Mutating a minibinder against a Paenibacillus mobilisation domain protein

The starting design is a three-helix minibinder of 68 residues, modelled against a bacterial mobilisation domain-containing protein from Paenibacillus.

Starting design: EDEDEEVDEEEEEEVEEAMRKLEAIVDRLWVTGEATDDEILEILRLSRKAGGANPAVVARAATRQVSQ

Target, possibly one domain of the full protein: MPAKSLDPQEQLAAYAWLQALGTNIAALGQTKMLSKRRKQQDEGQRLSILGNAMQSIANAAQAKITAELRGTAANKKANDLTVAGNLLQSVGNALRVIAGAGDS

Binder helix 1 lies across target I25, L50, A53 and I57. Helix 2 follows the target from L6 past W17 to L21, and helix 3 meets target L28, K32, E43, R46 and L47. Every structure here is computed and every effect comes from comparing predicted interfaces, with nothing measured. Each step mutates the baseline, the best design so far.

Step 1 is S47N, at a helix 2 serine resting against target W17. Probably, it leaves the binder holding the target far less tightly, and it is dropped. The variant has no reliable placement, which may mean there is little room beside the indole ring.

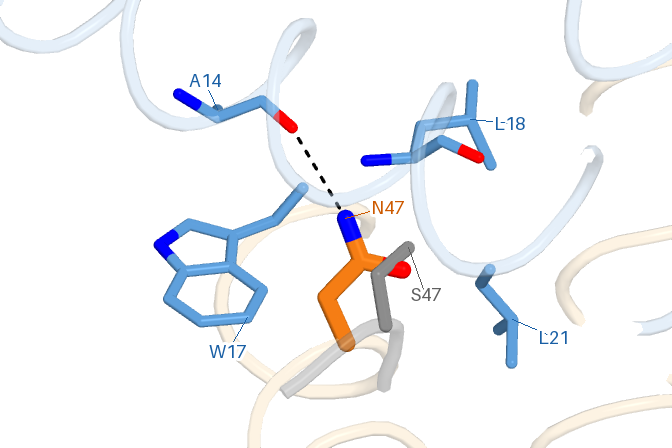
S47N is shown near target A14, W17, L18 and L21, with the old side chain gray, the new one orange and target residues blue. The close-ups each come from a single predicted structure, whose polar contacts are dashed; the text follows the consensus of the predictions, so the two can differ.

Step 2 is V66L, in helix 3, where valine touches target R46 and L47 and makes a backbone hydrogen bond to R46. If tested, it should come out far behind the baseline. No dependable complex is predicted, perhaps because leucine reaches too far for this site.

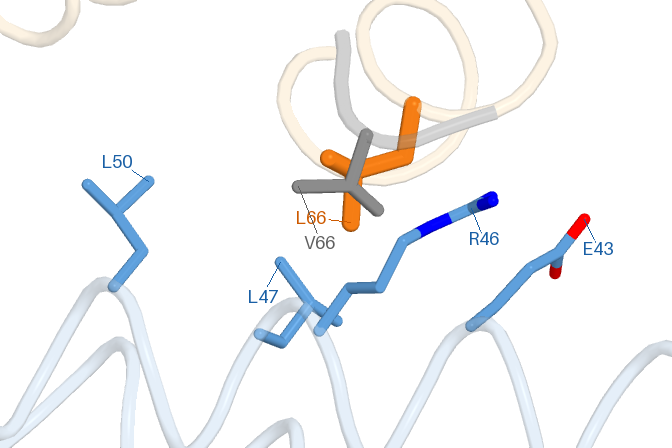
V66L is shown with target E43, R46, L47 and L50.

Step 3 is V26S/A35V/L44I. Binder V26 contacts target A53 and I57, loop residue A35 grazes target Y15, and L44 meets target A14 and W17. The set makes predicted binding much weaker and is dropped. The binder's position becomes uncertain. Losing nonpolar packing at 26 could contribute, but no mutation is isolated.

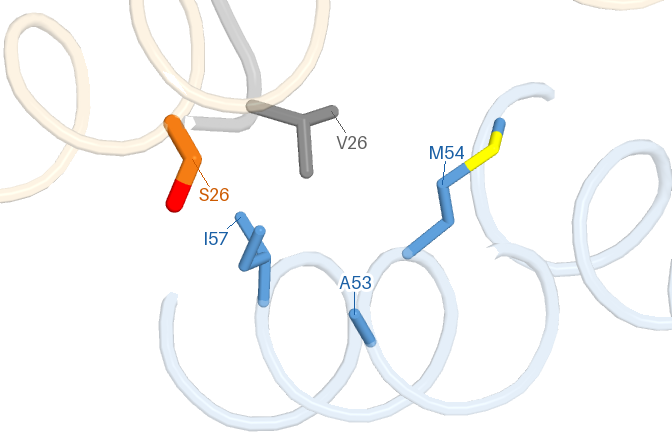
V26S is shown with target A53, M54 and I57.

Step 4 is L44H, at the helix 2 leucine lying against target A14 and W17. It probably leaves the binder gripping more tightly, according to the model, and becomes the baseline. Histidine keeps both partners, and its flat, more polar ring may suit the neighbouring indole. Elsewhere, binder E34 gains a salt bridge to target K64 and binder I43 loses target A14, so the benefit could be indirect.

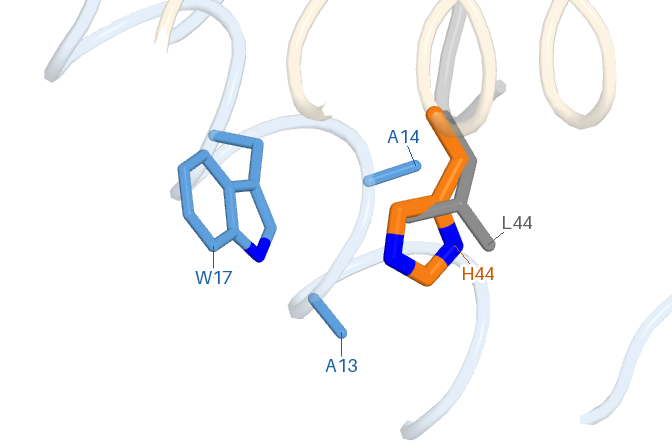
L44H is shown with target A13, A14 and W17.

Step 5 is D37F/H44Y/R48S, all in helix 2. Binder D37 touches target S5 and L6 and hydrogen-bonds to the L6 backbone, while H44 meets target A14 and shares W17 with R48. In a test, this should fall far behind the baseline. No convincing arrangement emerges, possibly because the loop contact and the packing around target W17 are disturbed together.

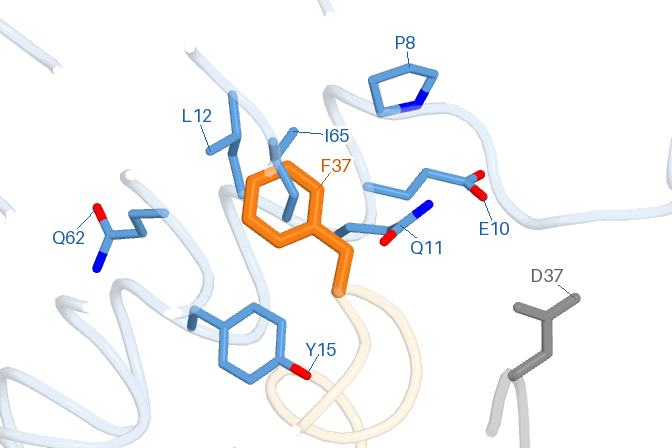
D37F is laid onto the earlier design's pose, near target P8, Q11, L12 and Y15.

Step 6 is E1N/D2E/G52T. The binder's first two residues have no lasting target contact, and G52 in helix 2 only brushes target W17. The set makes predicted binding stronger and joins L44H in the baseline. T52 now rests against W17, while N1 and E2 stay free. Added surface against the indole is a plausible cause, though G52T is not tried alone.

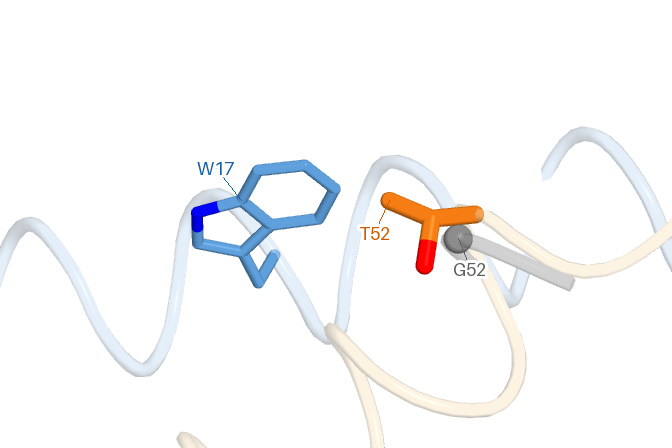
G52T is shown with target W17.

Step 7 is L29W/D37L/S67Q. Binder L29 touches target I57, D37 holds target S5 and L6, and S67 hydrogen-bonds to target E43. The expected result is a much looser complex, so the baseline stays. W29 adds target A60 and A61 and Q67 keeps its bond, but L37 shifts to target K4 and S5 and loses the backbone hydrogen bond. That loss may outweigh the extra packing.

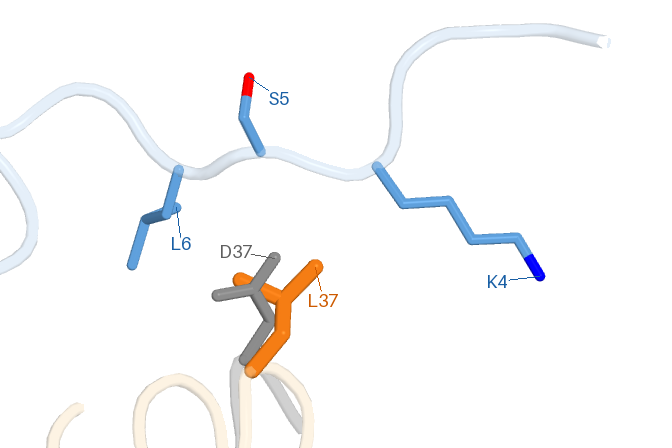
D37L is shown with target K4, S5 and L6.

Step 8 is L22F/R48L/V66L. Binder L22 skims target L18 and L21, R48 lies against target W17, and V66 meets target R46 and L47. If tested, the set should trail the baseline by a wide margin. The binder cannot be placed reliably, and V66L, which did the same alone, may be explanation enough.

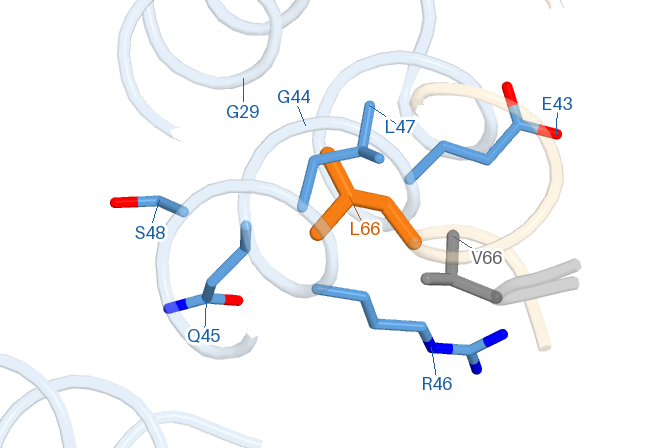
V66L is laid onto the earlier design's pose, near target E43, R46 and L47.

Step 9 is M19Y, at a helix 1 methionine touching target I25. It makes modelled binding much weaker and is dropped. Tyrosine keeps I25 and adds target L21, so the contacts do not explain the loss. A flexible chain may simply fit better than a rigid ring.

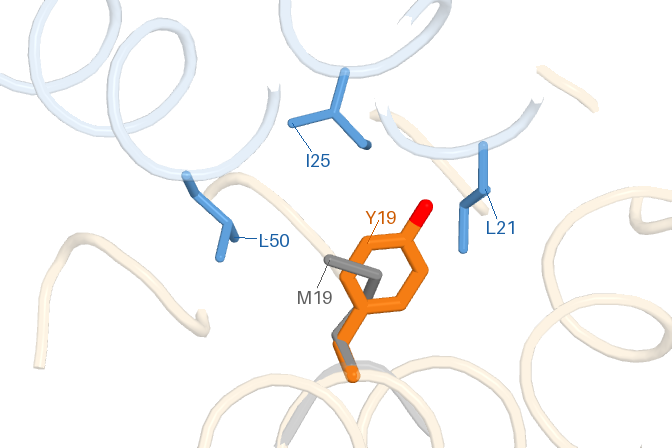
M19Y is shown with target L21, I25 and L50.

Step 10 is E16I/I40V/A50L. Binder E16 has no stable partner, I40 sits among target L6, Q11 and Y15, and A50 touches target L21. The binder is predicted to hold about as tightly, and the set is not kept. All three positions retain their contact patterns, suggesting tolerance. Binder L22 also gains target L18, and V26 trades target A53 for M54.

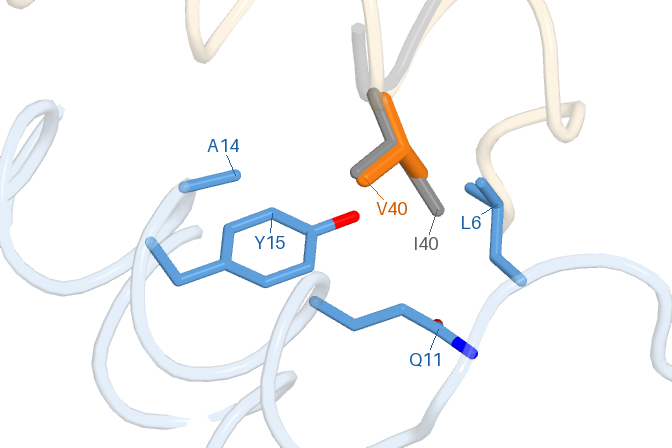
I40V is shown with target L6, Q11, A14 and Y15.

Step 11 is T36S, at a binder loop position with no persistent target contact. If tested, it should come out about level with the baseline, which stays. Serine finds no partner either, so the lost methyl group seems to matter little.

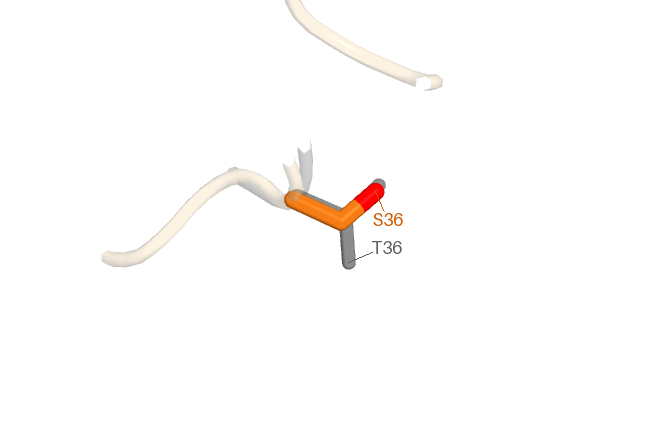
T36S is shown with no target residue near enough to draw.

Step 12 is V26F/D37A/S67A. Binder V26 meets target A53 and I57, while D37 and S67 hydrogen-bond to the target's L6 backbone and E43, respectively. The set makes computed binding much weaker and is dropped. F26 touches target L18 and I57, A37 meets target L6 and bonds backbone to backbone with M1, and A67 only grazes target R46. Both original hydrogen bonds vanish, and binder E23, L29 and W30 lose contacts, perhaps because phenylalanine displaces helix 1.

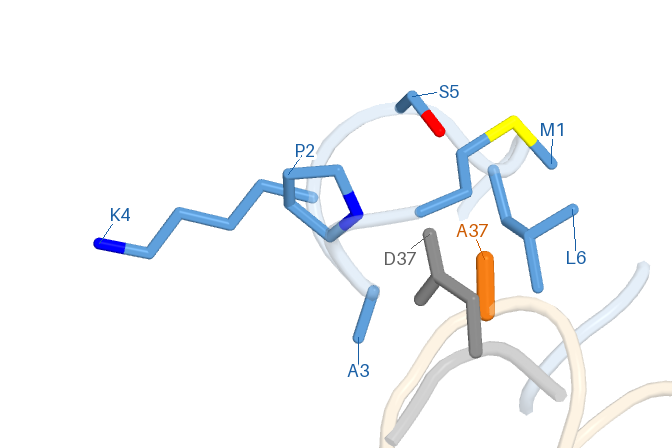
D37A is shown with target residues M1 through L6.

Step 13 is R48K, at the arginine alongside target W17. It probably leaves the modelled complex just as tight, and R48 stays. Lysine keeps the contact, suggesting that either long, positively charged chain can lie along the ring.

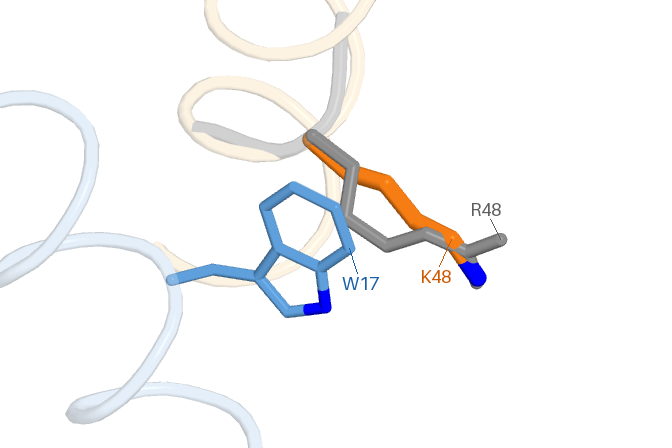
R48K is shown with target W17.

Step 14 is E23L/A35F/R48K. Binder E23 rests on target L50, A35 brushes target Y15, and R48 meets target W17. In a test, this should finish far behind the baseline. L23 and K48 keep their partners and F35 settles against target Y15 and I57, but binder V26 loses target A53 and I57, and W30 loses target S56. Since R48K alone was neutral, the other mutations likely unsettle helix 1.

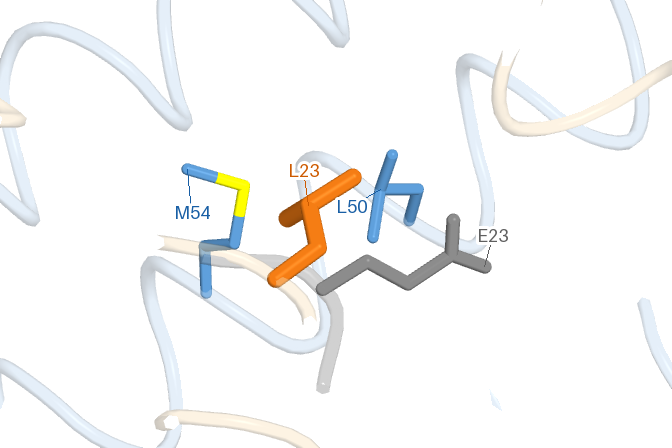
E23L is shown with target L50 and M54.

Step 15 is M19L/W30L/T63I. Binder M19 touches target I25, W30 spans target A53, S56, I57, A94 and V97, and T63 meets target K32 and E43. The set makes predicted binding weaker and is dropped. L19 only skims the target, L30 keeps just I57, I63 keeps just K32, and binder V26 loses I57. Leucine's failure to cover tryptophan's broad patch is one likely contributor.

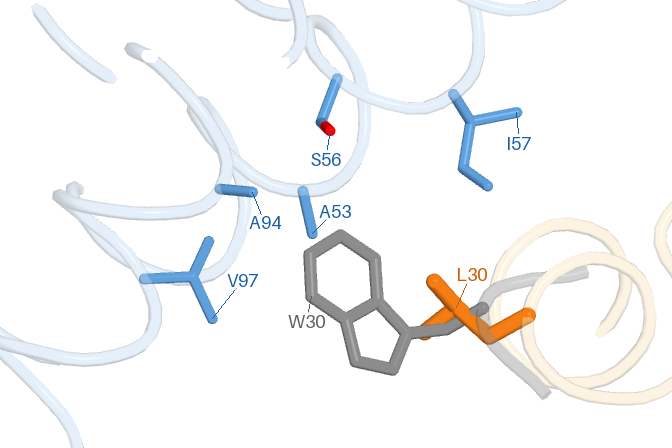
W30L is shown with target A53, S56, I57, A94 and V97.

Step 16 is V66I, at the valine against target R46 and L47. The binder is expected to hold less tightly, so valine stays. Isoleucine preserves those contacts and the backbone hydrogen bond and adds target E43, which leaves the decline unexplained. Together with V66L, it suggests limited space, with valine-like branching softening the penalty.

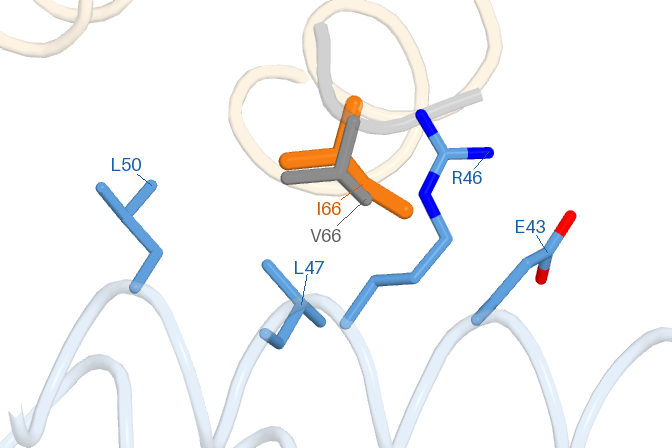
V66I is shown with target E43, R46, L47 and L50.

Step 17 is W30Q/L41F/S47V. Binder W30 covers the patch around target I57 and V97, L41 touches target L6, and S47 meets target W17. If tested, the set should land far behind the baseline. The predicted placement is unreliable. Loss of the large ring and crowding at 47 are both possible causes.

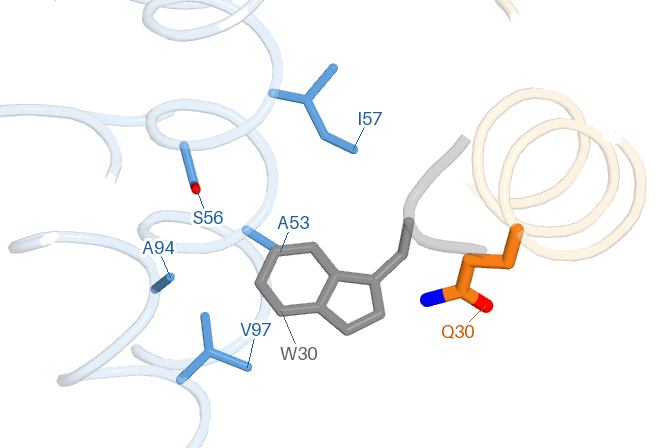
W30Q is laid onto the earlier design's pose, near target A53, S56, I57, A94 and V97.

Step 18 is D37S/I43W/S47V. Binder D37 holds target S5 and L6, I43 touches target L18, and S47 meets target W17. The set makes predicted binding much weaker and is dropped. No trustworthy complex results, perhaps because the added bulk keeps helix 2 from seating.

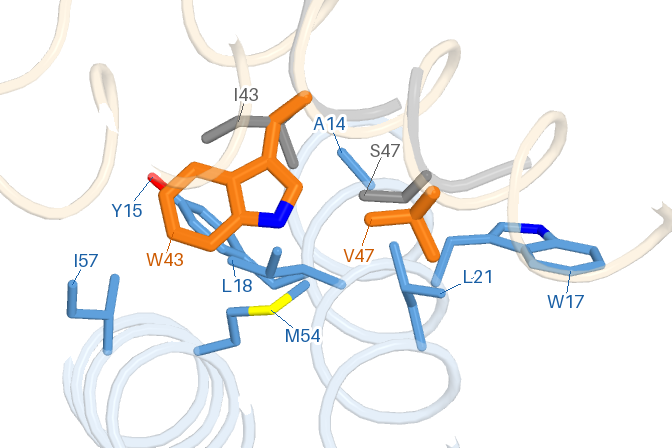
I43W and S47V are laid onto the earlier design's pose, near target A14, W17, L18 and L21.

The best design comes from step 6 and carries E1N/D2E/L44H/G52T. It is predicted to bind far better than the start, with a confidently modelled interface.

Final design: NEEDEEVDEEEEEEVEEAMRKLEAIVDRLWVTGEATDDEILEIHRLSRKAGTANPAVVARAATRQVSQ

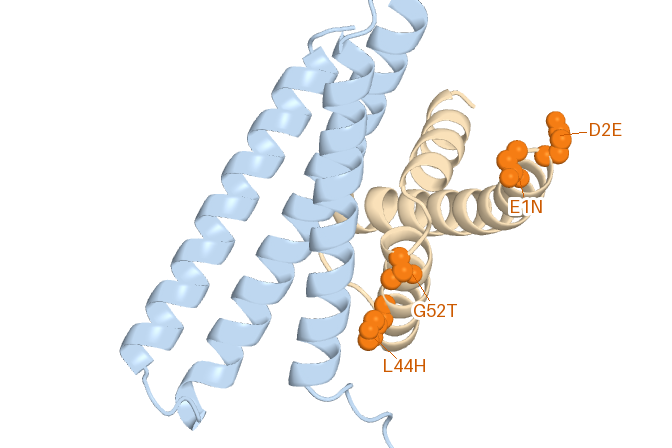
The final complex is shown with the target pale blue, the binder pale orange and side chains that differ from the start as orange spheres.

The predictions favor a binder that surrounds target W17 with histidine at 44, a small serine at 47, arginine or lysine at 48, and probably threonine at 52. On binder helix 1, they favor flexible M19 against target I25, compact V26 and L29 against target I57, and broad W30 reaching target A94 and V97. Binder D37 and S67 supply hydrogen bonds to the target's L6 backbone and E43, while valine at 66 fits against target R46 and L47. The preferences at 26, 29, 30, 37, 52 and 67 rest on combined mutations and are less certain.

Binder positions 40 and 50 appear to accept other aliphatic side chains. The clearest things to avoid are asparagine at 47, tyrosine at 19, and leucine or isoleucine at 66. Adding bulk merely to gain contacts is a poor guide here, since several variants reach new target residues yet are predicted to bind less well.